# A minibinder against the KH-like domain of Der

Our target is the KH-like domain of the GTPase Der from Syntrophotalea carbinolica: RQVPTGVLNRVLEEAVLSHAPPMVQGKRLKFYYMTQTGVRPPSFVVFGNRATGVHFSYERYLSNKLREAFGFSGCPIRLKFKDRN

Our starting minibinder has 64 residues: QPSVEEQKARARAVLERMSGGLSPERFQDILAAVERLVEAIYADPDADDDGNINFEEFVSVLRQ

Folding the sequences together gives this model.
């Protein structure tokens, strides 16, 4: 199932406001844009400032937020993080 | 550091190079997405001021 990109990015923004990601090397992780790249399974790419700094527990938090927001309960979700470089 | 406008122009140039096979509608959708990426980066008060944005990778992901 394809999710509208505008809704996807609002959900991302709300998730970060509810639970900010941990700081990495004195810098807060920032996520600039999110897009869906697949539907079977639902797959997403998040662009941010530090792709390698996203802790597994925060990735799980975001996956759960996506499941709650879009009705993907019980569905595997693929999240990939890329930096702006 | 390049301005927002300079980065958007660079992003457009990258998209044009990678636009083979895109409909005009898809081209405009991807252009809007890369422009939003630039705006989000420049709105980040904690961003490193190096001006490096890998538009080629971003466009590649969006084209899939």
């Amino acid at each position: 199932r394809q999710v509208p990109t505008g809704v996807l990015n609002r959900v991302l923004e709300e998730a970060v406001l509810s639970h900010a990601p941990p700081m990495v090397q004195g810098k807060r992780l920032k996520f600039y844009y999110m897009t869906q790249t697949g539907v079977r399974p639902p797959s997403f790419v998040v662009f941010g400032n530090r792709a390698t700094g996203v802790h597994f527990s925060y990735e799980r938090y975001l996956s759960n937020k996506l499941r709650e927001a879009f009705g993907f309960s019980g569905c595997p979700i693929r999240l990939k993080f890329k930096d702006r470089n | 550091q390049p301005s927002v406008e300079e980065q958007k122009a660079r992003a457009r140039a990258v998209l044009e190079r990678m636009s083979g096979g895109l409909s005009p509608e898809r081209f405009q959708d991807i252009l809007a997405a890369v422009e939003r990426l630039v705006e989000a980066i420049y709105a980040d008060p904690d961003a490193d001021d190096d001006g490096n944005i890998n538009f080629e990778e971003f466009v590649s992901v969006l084209r899939q």

Let's begin with the site. The binder's second helix lies against target strand residues Y32 and Y33, while its third helix covers Y33, T35, V45, F47 and K82. Between these helices, an acidic binder loop meets target loop residues K27, K30, R84 and N85.

Every structure and every shift in binding here comes from computation, not measurement. We compare each variant with the best design so far.

## The acidic loop and the strand surface

We first pair I41L with D46H, and this variant is predicted to bind less strongly. Leucine keeps isoleucine's contacts with target Y32 and R84, but histidine gives up the salt bridge to target K30, and binder D44 no longer rests against Y32. The lost charge pair is a plausible cause, though neither change is tested alone.

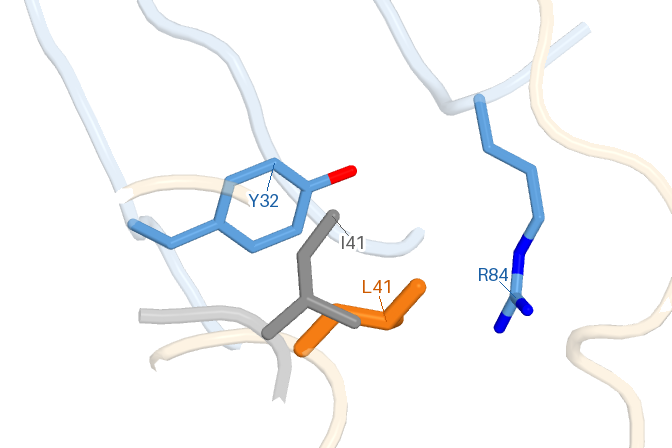
I41L beside target Y32 and R84, with the old side chain gray, the new one orange and target residues blue. In every panel, a dashed line is a polar contact in that particular model; the text follows the consensus of the predictions, so the two can differ.

In this model, N52Q with E57W appears to leave the binder worse at binding. Position 52 still only grazes the target. Tryptophan reaches target V45 and F47, but that added hydrophobic contact seems not to repay losing glutamate's salt bridge to K82.

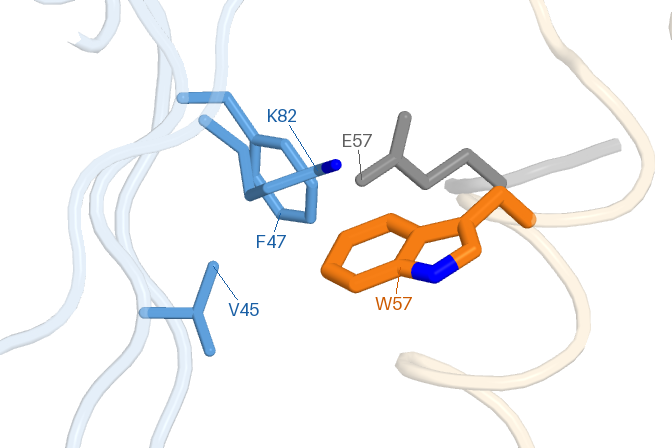
E57W with target V45, F47 and K82.

For R36A with D50P, computed binding is essentially unaltered. Alanine still touches target Y33. Proline drops the salt bridge to target R84, while binder N52 gains a backbone hydrogen bond to that arginine, so losses and gains may cancel.

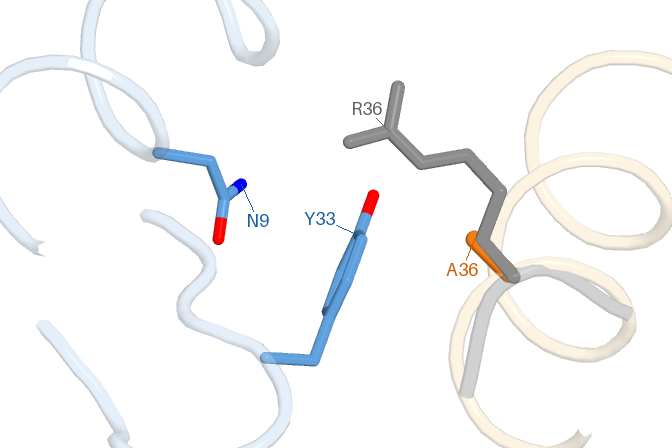
R36A with target N9 and Y33.

The D44Q and V61Q variant is expected to bind about as strongly. Q44 trades the salt bridge to target K30 and hydrogen bond to Y32 for a hydrogen bond to the F31 backbone, and Q61 loses target V45. New backbone hydrogen bonds, from binder P45 to K30 and binder N52 to R84, may compensate.

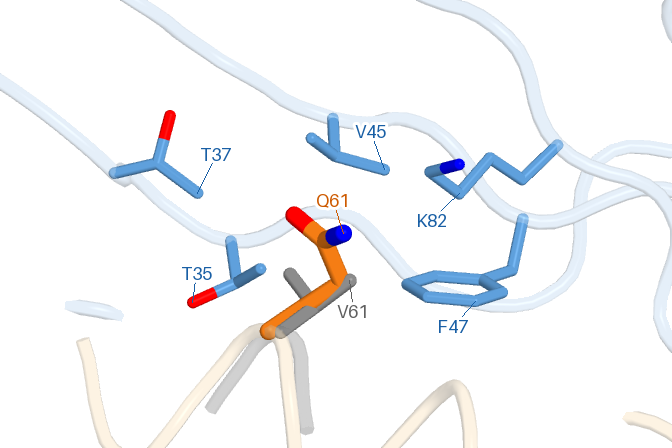
V61Q among target T35, T37, V45, F47 and K82.

N52D with V61F appears, in the model, to make binding worse. Position 52 stays peripheral, and phenylalanine keeps valine's partners while adding target T37. The contacts don't explain this loss.

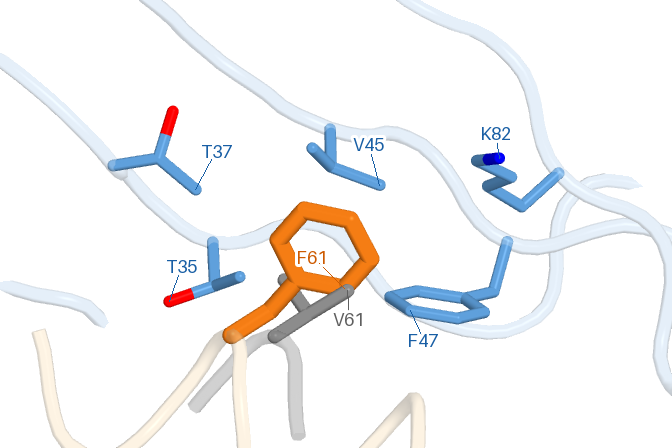
V61F among target T35, T37, V45, F47 and K82.

## The target's tyrosines and lysines

For A33H with L37M, the computation gives weaker binding. Histidine hydrogen bonds to target Y33 and reaches T5, while position 37 switches from target Y32 to Y33. Perhaps the larger residue at 33 fits awkwardly, or leaving Y32 is costly.

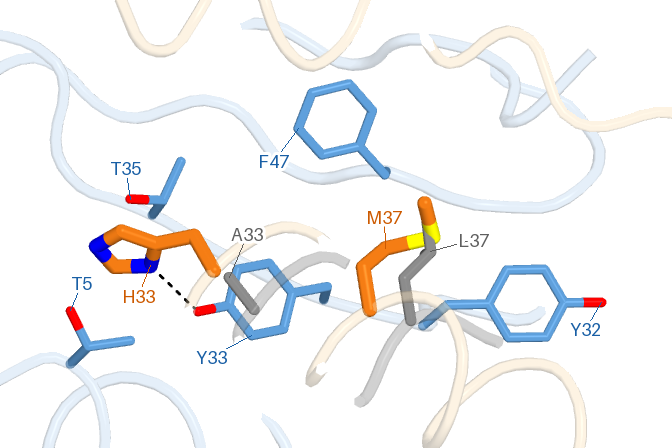
A33H and L37M near target T5, Y32 and Y33.

The A40M and N54Y variant is predicted to bind less strongly. Methionine stays against target Y32. Tyrosine keeps the backbone pairing with target R84 but loses asparagine's hydrogen bond to the N85 backbone, and binder F58 leaves target Y33. Those losses may outweigh new contacts from binder L37, D44 and D46 to target Y33, N49 and R50, respectively.

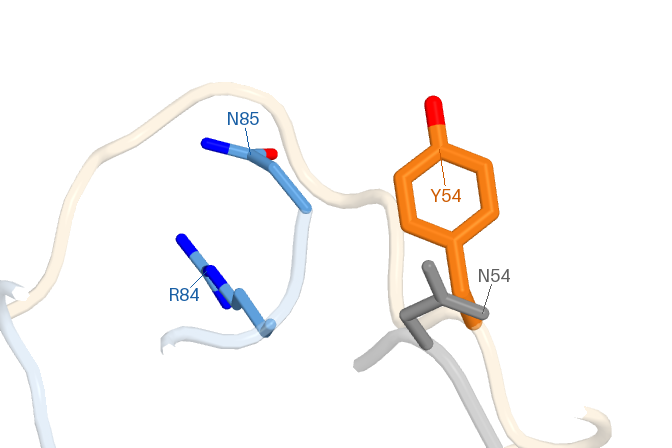
N54Y with target R84 and N85.

In this model, D44Y with E57K leaves the binder far worse at binding. No reliable pose emerges, so we cannot inspect new contacts. Both changes remove acids that pair with target lysines, K30 and K82, and a lysine at 57 could repel K82.

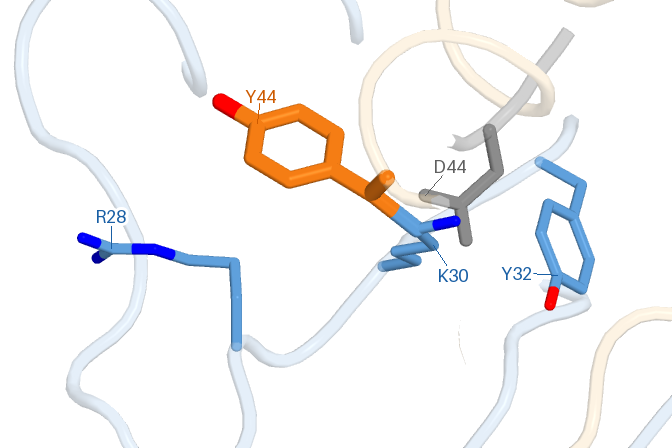
D44Y with target R28, K30 and Y32.

## The loop around target R84

Computed binding for A9R with N52E is about the same. Position 9 has no steady target contact, and 52 only brushes R84 and N85. Binder L37 gains target F47, G51 gains a backbone hydrogen bond to target R84, and F58 exchanges target Y33 for R84. We are still working from the starting design.

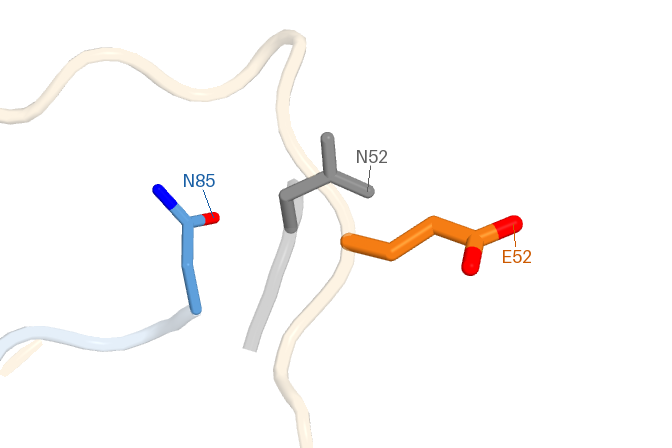
N52E beside target N85.

The A11G and D50P variant is predicted to bind far more strongly, and we carry both changes forward. Position 11, in the first helix, makes no steady target contact. Proline again sacrifices the R84 salt bridge, while binder N52 gains a backbone hydrogen bond to R84 and now settles against target N85.

Proline restricts the backbone, so it may hold the loop in a useful shape. But recall that D50P with R36A comes out level. R36A might mask a benefit, or A11G might contribute indirectly; we cannot credit proline alone.

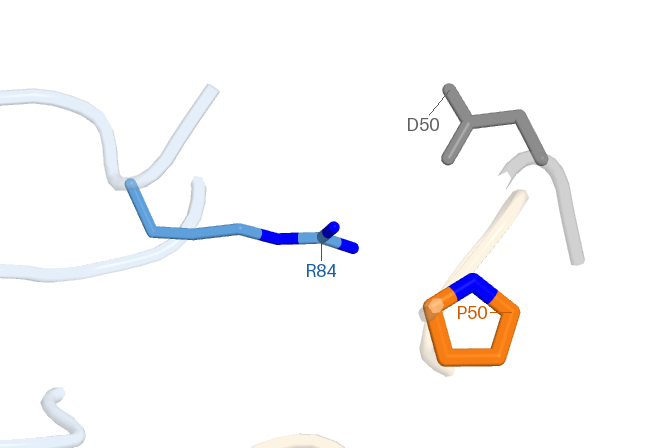
D50P near target R84, with the earlier binder laid onto the variant's pose.

## The helices along the target's strands

N52D with L62P appears, in this model, to leave the binder far worse at binding. Beforehand, N52 engages target R84 and N85, and L62 touches T35; afterward, the binder cannot be placed with confidence. Proline may disrupt the third helix, though N52D also figures in an earlier predicted loss.

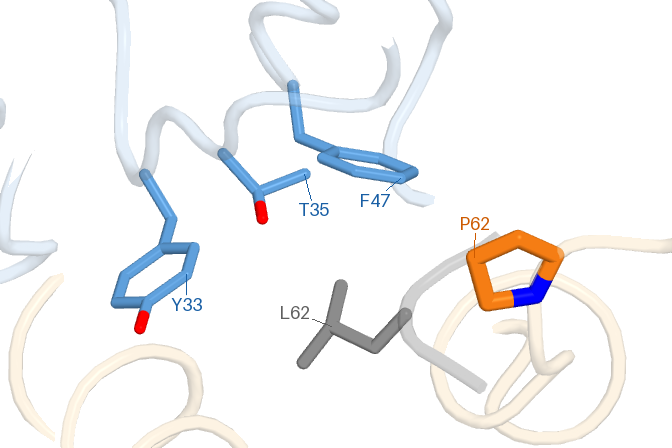
L62P near target Y33, T35 and F47, with the variant laid onto the earlier design's pose.

For A33E with I53M, computed binding is weaker. Glutamate adds a hydrogen bond to target Y33, methionine only skims R84 and N85, and binder D46 regains a salt bridge with target K30. These contacts don't explain the drop, although both variants that enlarge position 33 fare worse.

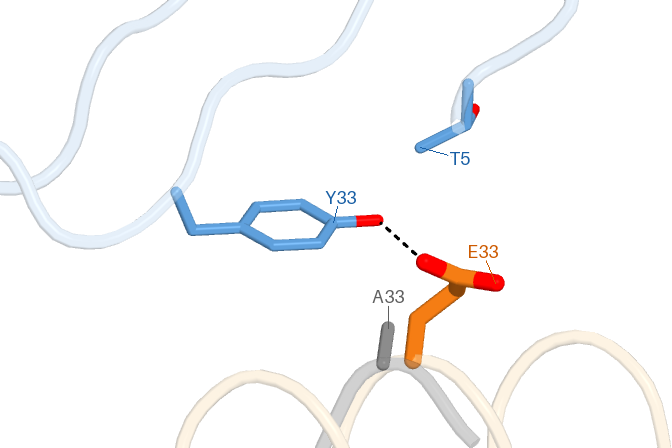
A33E with target T5 and Y33.

The Q1S and L62Q variant is predicted to bind more strongly, and it becomes the best design so far. Position 1 has no steady target contact. Glutamine keeps leucine's contact with target T35 and adds a hydrogen bond to it, and binder D46 pairs with K30 here too. An amide plausibly suits threonine's hydroxyl, though the two changes aren't separated.

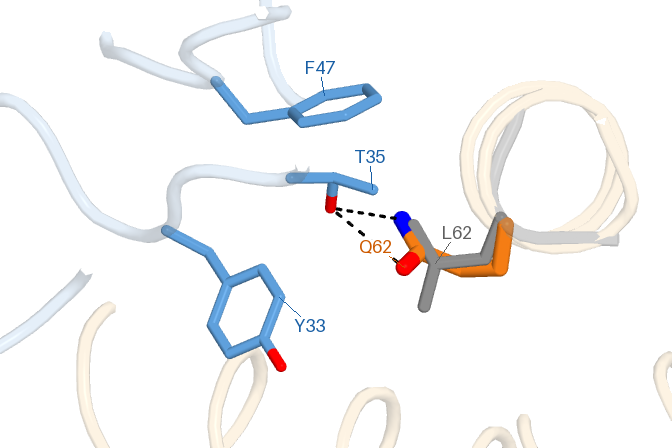
L62Q with target Y33, T35 and F47.

In the model, R36Y with D49F appears to worsen binding. Tyrosine still leans on target Y33, and position 49 keeps its backbone hydrogen bond to R84, but binder D44 loses its close packing with target K30. That loss, or removing an acid near a basic surface, may be responsible.

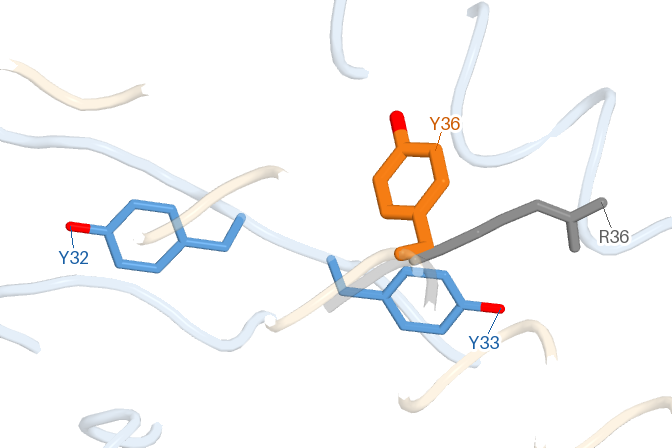
R36Y with target Y32 and Y33.

For Q7T with E57D, the computation gives tighter binding, and we keep both changes. Position 7 makes no steady target contact. The shorter aspartate retains the salt bridge to target K82 without lying against it. Binder V61 gains target T35, while N52 eases away from N85. The shorter acid may let the third helix seat better, but Q7T could also contribute.

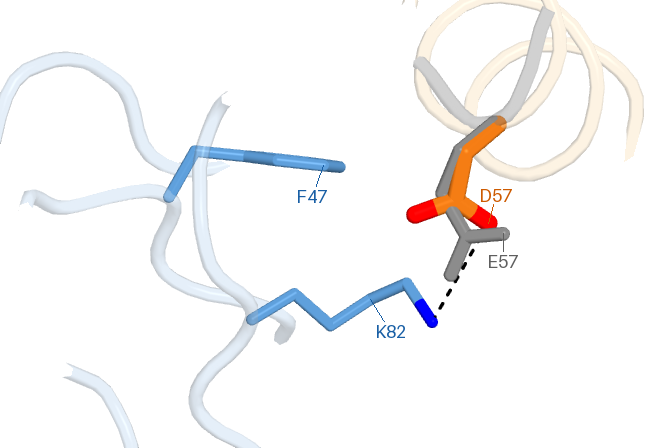
E57D with target F47 and K82.

The A40R and D49N variant is expected to bind about as strongly, so we keep neither change. Arginine stays against target Y32 and adds a hydrogen bond to its backbone, with no evident net gain. Position 49 retains its bond to target R84, as we might expect of a backbone interaction.

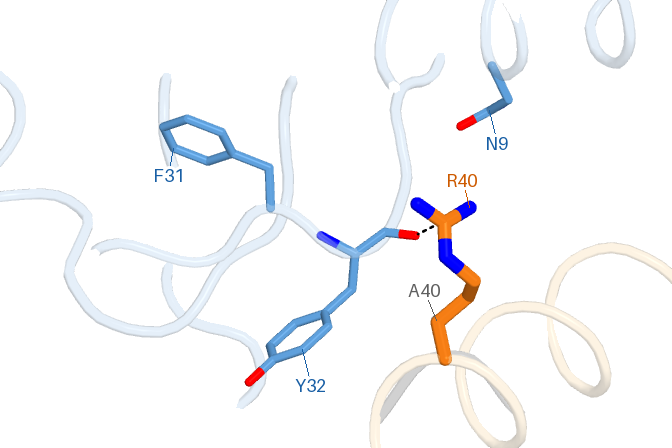
A40R with target N9, F31 and Y32.

## The whole interface

The best design overall carries Q1S, Q7T, A11G, D50P, E57D and L62Q. It is predicted to bind far better than the start, with a confidently modelled interface.

Here is its sequence: SPSVEETKARGRAVLERMSGGLSPERFQDILAAVERLVEAIYADPDADDPGNINFEDFVSVQRQ

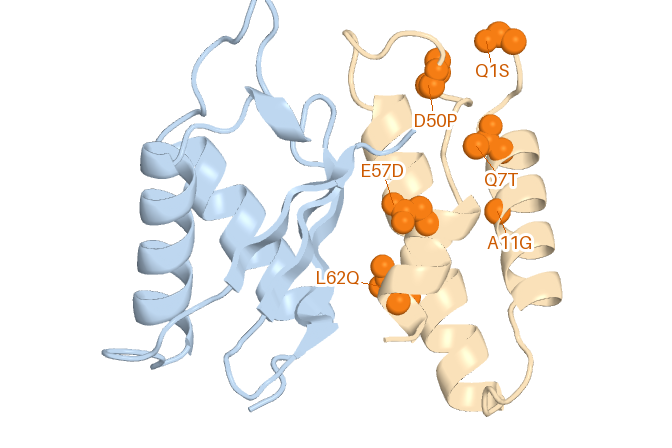
The final complex, with the target pale blue, the binder pale orange and side chains that differ from the start as orange spheres.

So what does this target want? The predictions favor acids facing its lysines: binder D44 and D46 at K30, D48 at K27, and a short acid at 57 for K82. Around target R84, they favor backbone hydrogen bonds from binder positions 48, 49, 52 and 54, in a loop with proline at 50 and asparagines at 52 and 54. A salt bridge from position 50 appears dispensable.

Against target Y32 and Y33, the favored binder keeps A33, R36, A40 and I41. Hydrophobic F58 and V61 cover the strand surface around target F47, and polar Q62 meets T35.

Because the changes come in pairs, our cautions are tentative. The predictions discourage larger residues at 33, new aromatic side chains across the interface, proline at 62, and stripping the acids from 44 and 57 together.